User: The target is bacterial uracil-DNA glycosylase.

Target sequence: MSNVAAQQTLSFEPAPLNDAHLTQWPPLLAGLDEHWAKMVRGFFASSAGGELNAKLENILAAGHVVYPPDPLLALRLTPLQDVRVVILGQDPYHGPGQAQGLAFSVAPGVRVPPSLRNIFKELARSLAVPIPAQGSLEHWAKQGVLLLNACLTVEAGQPGSHARLGWETLTDAMVKAVAQRKRPAVFMLWGAHAQAKKMLIDAADPEQIHLVLQANHPSPLSAMRPPVPFIGCGHFVQADQFLKKNGGKPIEW

Starting nanobody, numbered sequentially along the chain: QVQLQESGGGLVQAGGSLRLSCAASGYTLSTLEMGWYRQAPGKEREFVAAILLYGTTLYADSVKGRFTISRDNAKNTVYLQMNSLKPEDTAVYYCAAVPLDDPVDMYWGQGTQVTVSS

Predicted starting complex, target first:
């Protein structure tokens, strides 16, 4: 007798849906646009990238749970030449089922985290639209919004745990690559960590063709604070206006 | 559920110091953004200090240079070191926590009274 009760006792699905995590490293680069793929291969071939790969392989082999399941998702969804807006995060969400590989974004059905609720509050306020009901930002990424964390992996329950693996060597190069293009883009720098990248962006853009927007971090602990509150900052309106001025259509946020 | 318990309040002379503590339970402290707010009689609760997830600290202009927020993850406790206290610092001080995987924006402690006499 092997009915439904026997199936449950046989544990056919040992992991719950909210336990999606990184299962293998190094990643396959199939499907990345050629510019991103070249940069990622060059990084993995470098001393820093080689050390990062070895550390991640060891972490996974030791049985640690690492998020997101796809650390390169932002690059898969937003080719370098298609980038119109860059939004920088610090590292992935560390809770089960939250991180997808896009800064601030959570999968459909996952509760919208506090910082993303404030992002949606400012979006709705400034564009006079309803507050979004779901926390997935994949549709932003598919329209040229690069949702890039500075650090692309995290150990479950341990925010910032991979901050020193060397990810910023790669992700800084990606920010620089966008800034070096002749096609104008918008950079939204929320909070001190993201704003520290302004020097890198400015050095890569001596003609200052990009729009660089700065505000406090959207966290409930900082979003209303001076000097530049996130709530009321108007970044989405300014980005849409800049894109229109430069011949692009607005983003459907 | 985050539960927060403040301690360390009391009466102090102007120019003196106090150290407030906030013990957290129900979450690991290192996964929380933590803050201190205060409320004087007849006033709205106002921001004092915060320590964000990755260690960035924020201070209200009125306390900058005098107050220091810190955390001790081993004791699951956040601190507010208050130096050069002034009578206008008199308030109930509340600990606040923001868990990044919870629908609630902030959890609050019960508060601890700080009274600064001139």
């Amino acid at each position: 007798m092997s009915n439904v009760a026997a199936q449950q006792t046989l544990s056919f699905e040992p992991a719950p849906l909210n336990d999606a995590h990184l299962t293998q490293w190094p990643p396959l680069l199939a499907g990345l646009d050629e510019h991103w793929a070249k940069m990622v291969r060059g990084f993995f071939a470098s001393s820093a990238g080689g050390e990062l790969n070895a550390k991640l392989e060891n972490i996974l082999a030791a049985g640690h749970v690492v998020y997101p399941p796809d650390p390169l998702l932002a690059l898969r969804l937003t080719p370098l030449q298609d980038v119109r807006v860059v939004i920088l995060g610090q590292d992935p969400y560390h809770g089960p089922g939250q991180a997808q590989g896009l800064a601030f974004s959570v999968a459909p059905g996952v509760r919208v985290p506090p910082s993303l609720r404030n992002i949606f509050k400012e979006l709705a306020r400034s564009l006079a639209v309803p507050i979004p009901a779901q926390g997935s930002l994949e549709h932003w990424a598919k329209q040229g919004v690069l949702l890039l964390n500075a650090c692309l992996t995290v150990e479950a329950g341990q925010p910032g745990s991979h901050a020193r693996l060397g990810w910023e060597t790669l992700t800084d190069a990606m920010v620089k690559a966008v800034a070096q293009r002749k096609r104008p883009a918008v950079f939204m720098l929320w909070g001190a960590h993201a704003q520290a990248k302004k020097m890198l962006i400015d050095a890569a853009d001596p003609e200052q063709i990009h729009l660089v927007l700065q505000a406090n971090h959207p966290s409930p602990l900082s979003a209303m604070r001076p000097p530049v509150p996130f709530i009321g900052c108007g970044h989405f309106v300014q980005a849409d206006q800049f894109l229109k001025k430069n011949g692009g259509k607005p983003i459907e946020w | 559920q985050v539960q927060l318990q403040e301690s360390g309040g009391g009466l102090v002379q102007a120019g003196g110091s106090l150290r407030l503590s906030c013990a957290a339970s129900g979450y690991t402290l290192s996964t929380l953004e933590m803050g201190w707010y205060r409320q004087a009689p007849g006033k709205e609760r106002e921001f004092v200090a915060a320590i964000l997830l990755y260690g960035t600290t924020l201070y209200a202009d009125s306390v900058k240079g005098r107050f220091t927020i810190s955390r001790d993850n081993a004791k699951n406790t956040v601190y507010l070191q208050m130096n050069s206290l002034k009578p206008e610092d008199t308030a109930v001080y509340y600990c606040a926590a923001v868990p990044l995987d919870d629908p609630v924006d902030m959890y609050w402690g019960q508060g601890t009274q700080v009274t600064v006499s001139s």

All structures and binding effects here come from computation rather than measurement.

Could Y54S give the binder a tighter hold on the target?

Model: No, the predicted hold is far looser. The binder's Y54, in CDR2, packs against the target's Q90, D91, P159 and G160 and hydrogen bonds to D91. With serine, no reliable pose emerges. It keeps a hydroxyl but probably lacks the reach and surface of a ring. The starting design remains the incumbent.

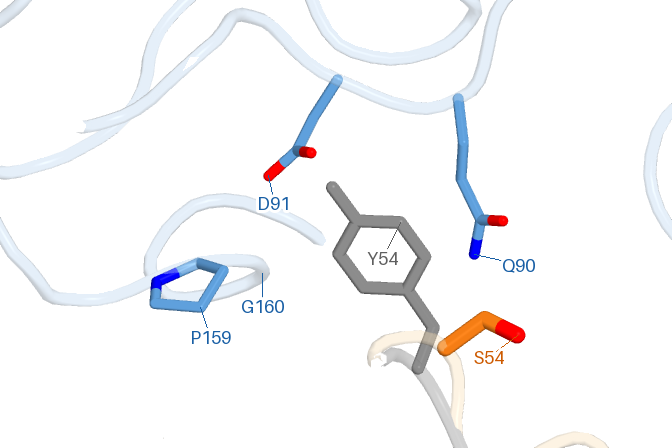
Y54S laid onto the earlier pose, with the old side chain gray, the new one orange, and target residues Q90, D91, P159 and G160 blue. Dashes in these pictures mark polar contacts in a single prediction; some don't hold up in repeat predictions, and the text doesn't count them.

User: Does P103G make this nanobody a weaker binder?

Model: No, a stronger one by prediction, and it becomes the incumbent. In CDR3, proline rests against the target's R111 while its backbone hydrogen bonds to R117. Glycine gives up the packing but keeps the bond, and the binder's neighboring D102 gains a backbone hydrogen bond to R111. The added flexibility may let the loop settle against both arginines.

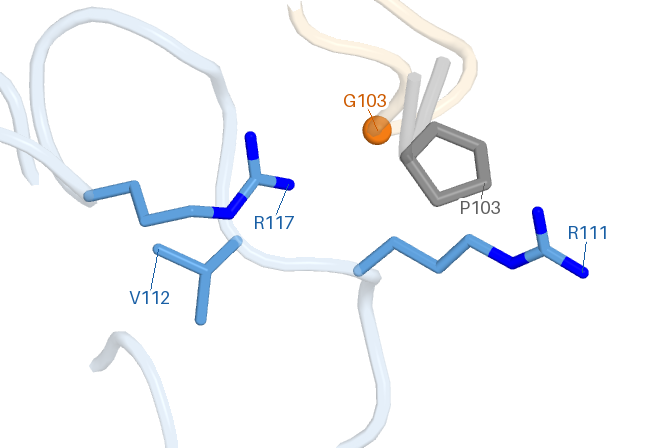
P103G with target residues R111, V112 and R117.

User: What's the binding verdict on L100Q?

Model: Favorable: stronger predicted binding, so this swap is carried forward too. Leucine and glutamine at this CDR3 position both pack on the target's H94 and make a backbone hydrogen bond to its Q98. The contacts therefore don't explain the gain, though an amide may suit these polar neighbors better.

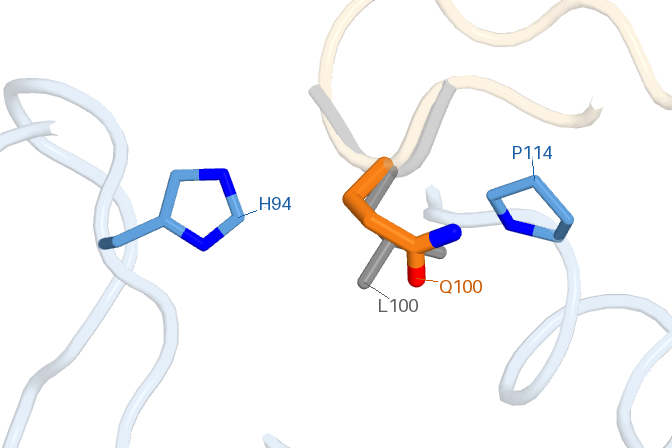
L100Q with target residues H94 and P114.

User: Can you tell me whether E33Q improves affinity?

Model: No, predicted affinity drops sharply, and the incumbent stays. The binder's E33, in CDR1, hydrogen bonds to the target's S219, whereas the glutamine variant cannot be placed with confidence. The two side chains are nearly the same size, which suggests that the charged carboxylate, a strong hydrogen bond acceptor, is what matters.

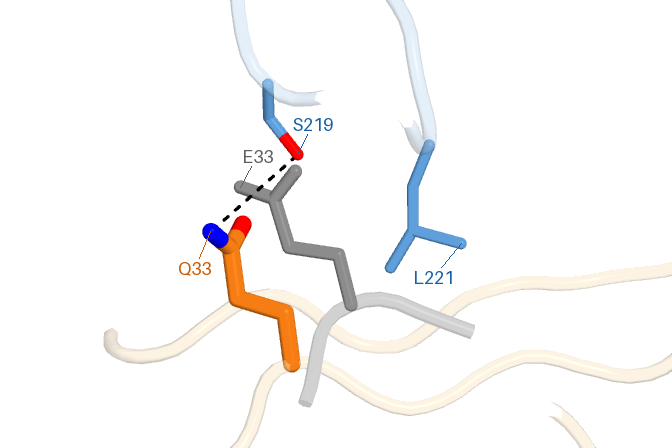
E33Q with target residues S219 and L221.

User: Could S30N tighten the hold?

Model: No, the modelled hold stays similar, and the swap is not kept. Serine in CDR1 only grazes the target's G157 and P159, while asparagine reaches a hydrogen bond with Q158. At the edge of an interface, such a bond may do little more than replace one with water.

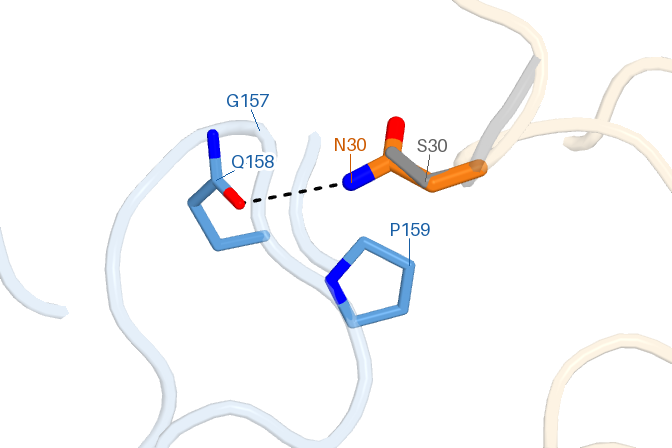
S30N with target residues G157, Q158 and P159.

User: Does T28A+Y54H weaken binding?

Model: No, binding is predicted to strengthen, and both swaps join the incumbent. Position 28 in CDR1 has no lasting target contact as either threonine or alanine. At 54, histidine keeps the packing on the target's Q90 and P159 and the hydrogen bond to D91, but no longer packs on D91 or G160. A compact polar ring seems to fit here, although the gain cannot be assigned to either swap alone.

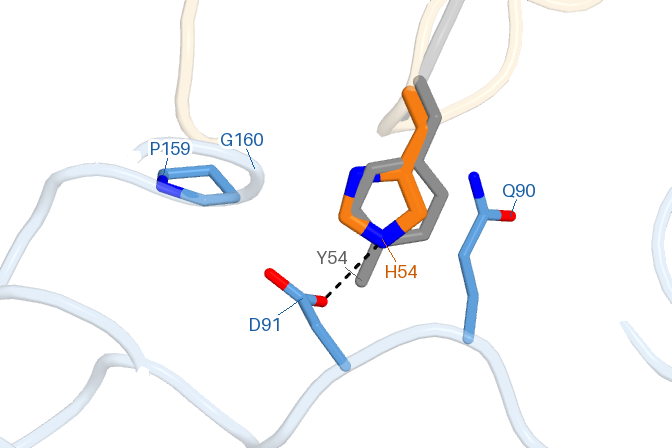
Y54H with target residues Q90, D91, P159 and G160.

User: What's the verdict on D101N?

Model: Unfavorable: much weaker computed binding, so D101 stays. This CDR3 aspartate only brushes the target's Q98 and R111. Asparagine hydrogen bonds to the backbone of target D91 and packs on Y93, but the pose shifts. The binder's Y27 gains packing on H94 and P159, and its H54 on H193, while its T31 leaves H94 and its A50 and L52 leave L221. The negative charge near R111 may help hold the original orientation.

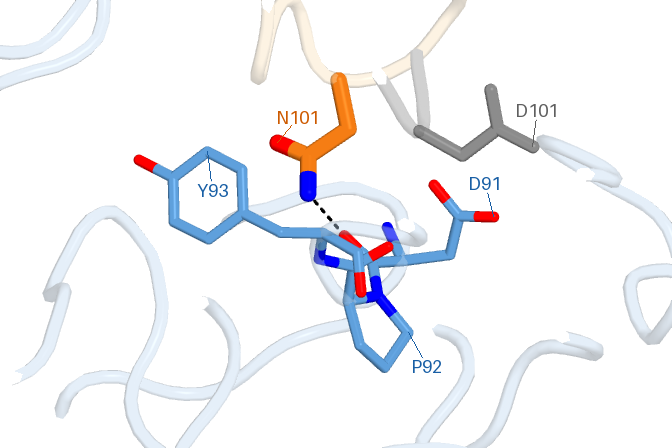
D101N with target residues D91, P92 and Y93, the old binder laid onto the new pose.

User: I'd like to know whether V98G improves affinity.

Model: No, expected affinity falls steeply, and the incumbent stands. The binder's V98, in CDR3, nestles against the target's P114, P220 and L221, and with glycine there is no dependable pose. Removing the side chain probably leaves a gap in this hydrophobic cluster and may also loosen the loop.

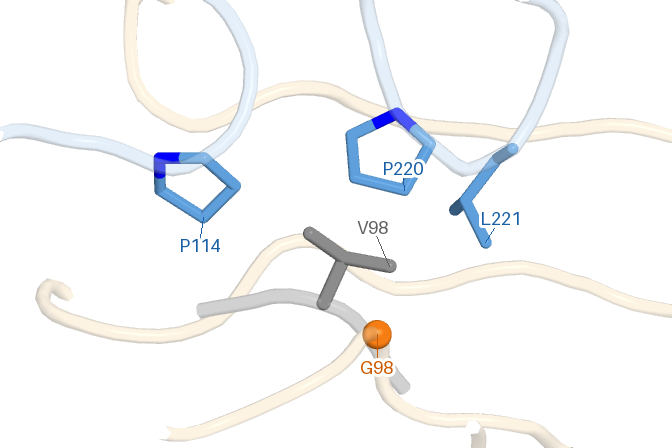
V98G with target residues P114, P220 and L221.

User: Could L53I+L58S give a tighter hold?

Model: No, the predicted hold is looser, and neither CDR2 swap is kept. Isoleucine at 53 packs on the target's P159 just as leucine does. At 58, leucine lies against the target's S222, but the shorter serine makes no steady contact. That lost packing is a plausible cause, though the altered branching at 53 could contribute.

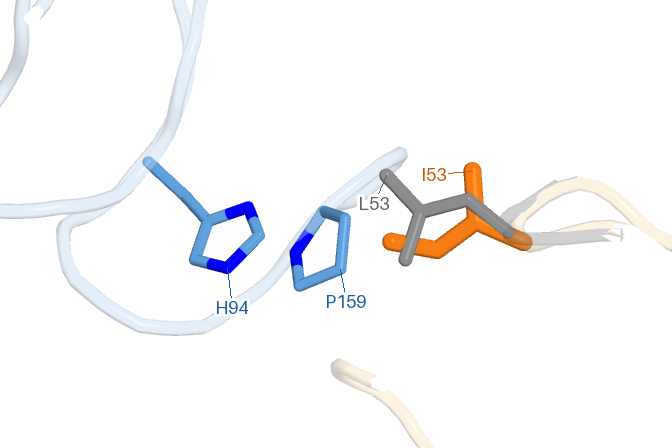
L53I with target residues H94 and P159.

User: Does L52V+G103L make it a weaker binder?

Model: Yes, far weaker in the prediction, so both are dropped. In CDR2, L52 packs on the target's L221, which valine falls short of. Leucine at 103 packs on the target's R111 but loses glycine's backbone bond to R117. The binder's D101 and D102 gain backbone bonds to R111 and R117 respectively, while its L58 comes off S222. The new bonds apparently don't compensate, and either swap could be responsible.

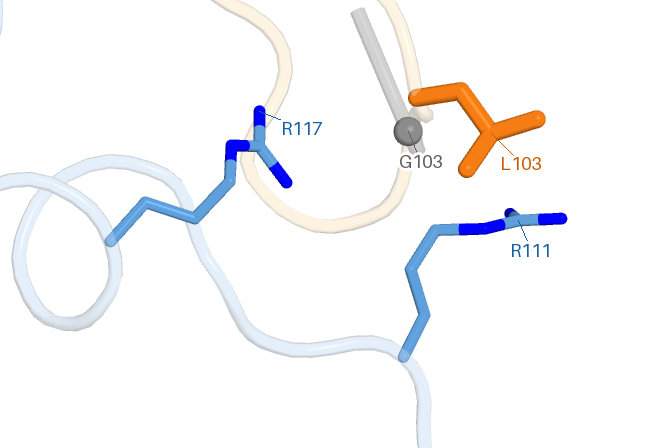
G103L with target residues R111 and R117.

User: How does binding fare with L53F+Q100Y?

Model: Unfavorably: modelled binding is much weaker, and the incumbent remains. Phenylalanine at 53 keeps the target's P159 and adds H94. Tyrosine at 100 retains the H94 packing and the backbone bond to target Q98, and adds packing on G95 and Q98. These extra contacts don't explain the decline, though two large rings converging on H94 might crowd it.

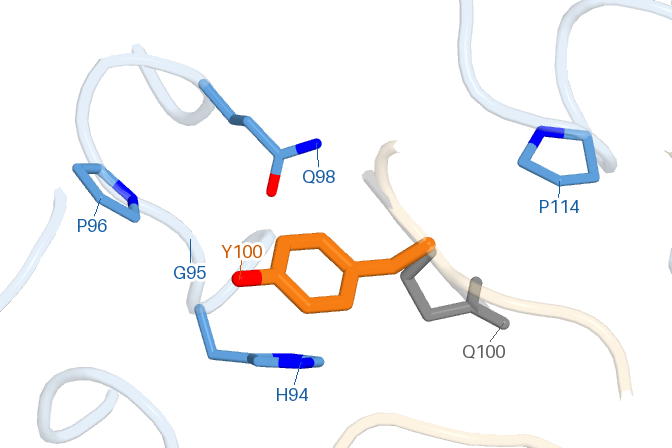
Q100Y with target residues H94, G95, P96, Q98 and P114.

User: Could you say whether L58E+P99I improves affinity?

Model: No, predicted affinity drops a long way, and neither is adopted. Glutamate at 58 trades leucine's contact with the target's S222 for packing and a salt bridge with R225. Position 99 in CDR3 only skims the target's P114, as proline or isoleucine. Meanwhile the binder's Y59 loses its backbone bond to R225, and its Q100 leaves H94. The salt bridge seemingly cannot offset the combined disruption.

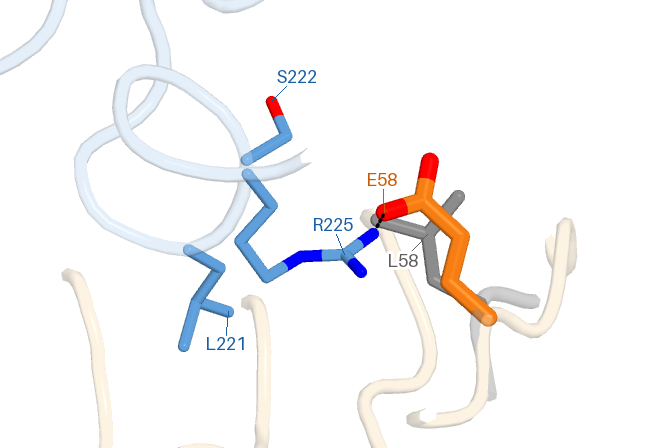
L58E with target residues L221, S222 and R225.

User: Could P99M give a firmer hold?

Model: No, the computed hold is looser, so P99 stays. Methionine, like proline, hardly meets the target's P114. The change shows up next door, where the binder's Q100 leaves H94 and hydrogen bonds to the target's S115 and its backbone. Both variants that replace P99 lose this H94 contact, suggesting that the rigid proline shapes the loop and positions Q100.

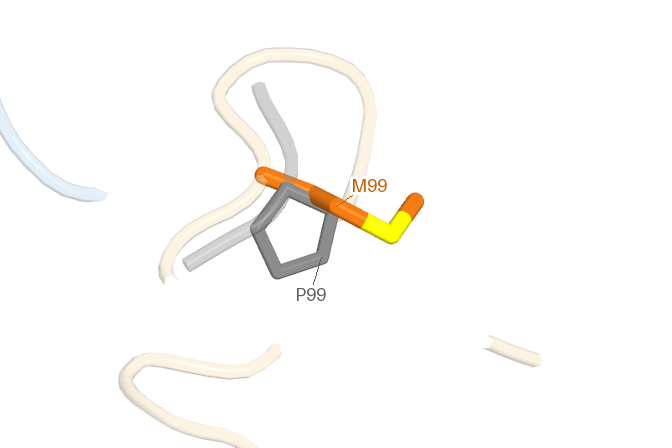
P99M, with no target residue close enough to be drawn.

User: Does H54S weaken the binder?

Model: Yes, it is predicted to bind far more weakly, and H54 is retained. Histidine packs on the target's Q90 and P159 and hydrogen bonds to D91, while serine just grazes Q90. The binder's L58 also loses S222, and its Q100 loses H94. Together with Y54S, this points to a need for a ring that can both pack and reach D91.

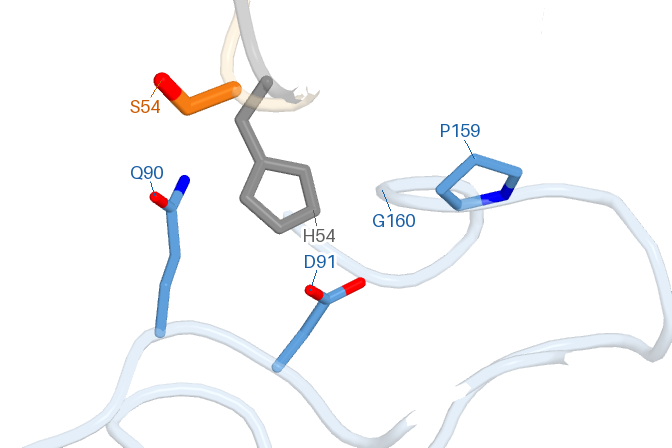
H54S with target residues Q90, D91, P159 and G160.

User: What's the binding verdict on E33R+G103R?

Model: Unfavorable: far weaker predicted binding, leaving the incumbent in place. Beforehand, the binder's E33 bonds to the target's S219 and its G103 backbone to R117; afterward, no trustworthy pose is found. Arginine at 33 removes the carboxylate, as E33Q does, and at 103 it brings bulk and positive charge toward the target's R111 and R117. Either could be enough.

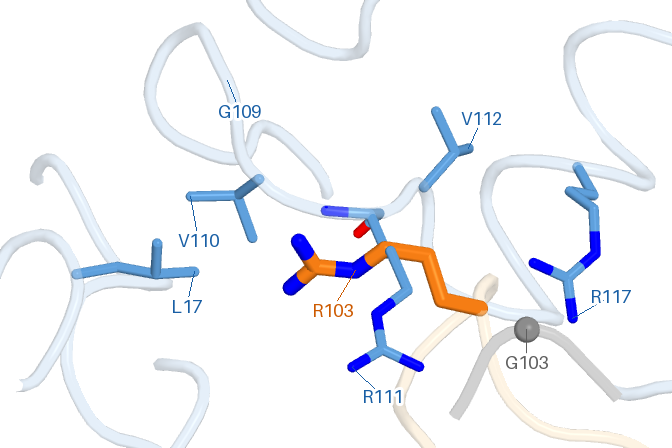
G103R laid onto the earlier pose, with target residues L17, G109, V110, R111, V112 and R117.

User: Would V98A improve affinity?

Model: No, modelled affinity drops heavily, so V98 stays. Where valine packs on the target's P114, P220 and L221, alanine makes only glancing contact with L221, and the binder's Q100 slips off H94. As with glycine, the side chain seems too small to fill this hydrophobic spot.

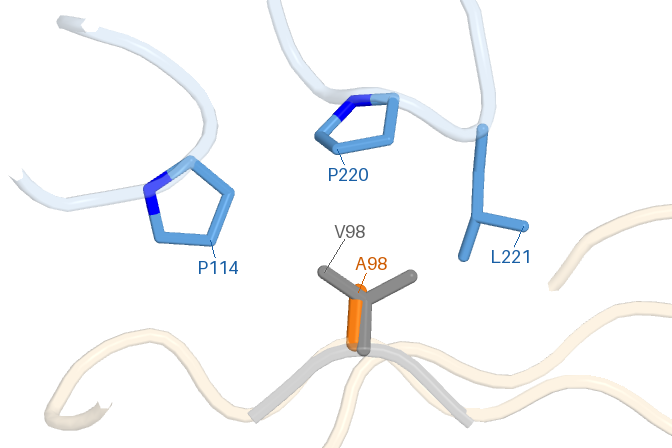
V98A with target residues P114, P220 and L221.

User: Could G35L+G103F give the binder a tighter hold?

Model: No, the expected hold is far looser, and both are set aside. G35 in CDR1 sits just within reach of the target's L221, and G103 makes its backbone bond to R117. With both enlarged, no convincing pose appears. Leucine may crowd L221 and phenylalanine may obstruct the loop's approach to R117, but their effects cannot be separated.

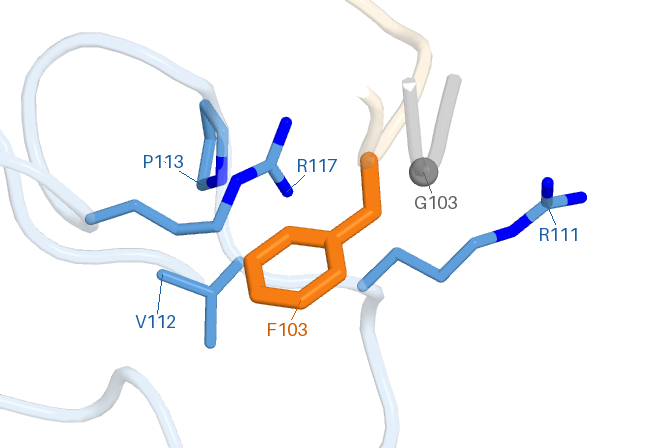
G103F laid onto the earlier pose, with target residues R111, V112, P113 and R117.

User: Which design is best overall, and what does this target want from a binder?

Model: The best carries T28A+Y54H+L100Q+P103G. It has a confidently modelled interface and is predicted to bind far better than the start.

Final sequence: QVQLQESGGGLVQAGGSLRLSCAASGYALSTLEMGWYRQAPGKEREFVAAILLHGTTLYADSVKGRFTISRDNAKNTVYLQMNSLKPEDTAVYYCAAVPQDDGVDMYWGQGTQVTVSS

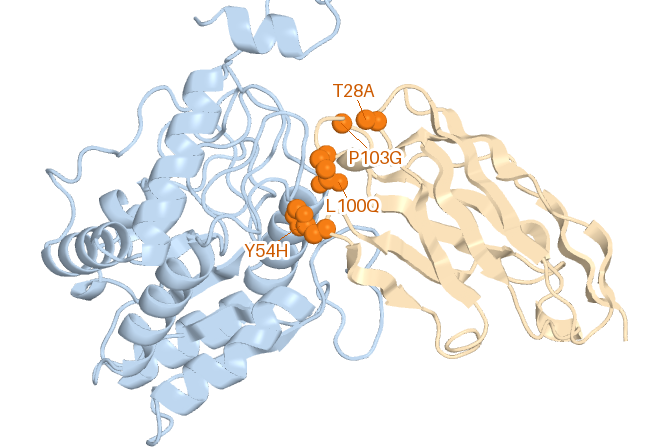
The whole final complex, with the target pale blue, the binder pale orange, and side chains that differ from the start as orange spheres.

The predictions favor a hydrophobic cradle for the target's L221, formed by the binder's Y37, A50, L52, V98 and M106, with V98 also covering P114 and P220. Beside it, they favor a carboxylate at binder position 33 for the target's S219, and at 54 a ring that packs on Q90 and P159 and hydrogen bonds to D91. The binder's L53 and L58 add packing on P159 and S222, its F47 and the backbone of Y59 hold R225, and its T31 meets H94.

In CDR3, they favor proline at 99, glutamine at 100 against the target's H94, aspartate at 101, and glycine at 103, whose backbone bonds to R117 alongside the salt bridge from the binder's D105.

They argue against shrinking the side chains at 54 or 98, neutralizing E33 or D101, and replacing P99. Bulk at 103 also looks unfavorable, though L, R and F appear only alongside other swaps. Extra contacts alone are no sign of better predicted binding, especially when established ones are lost.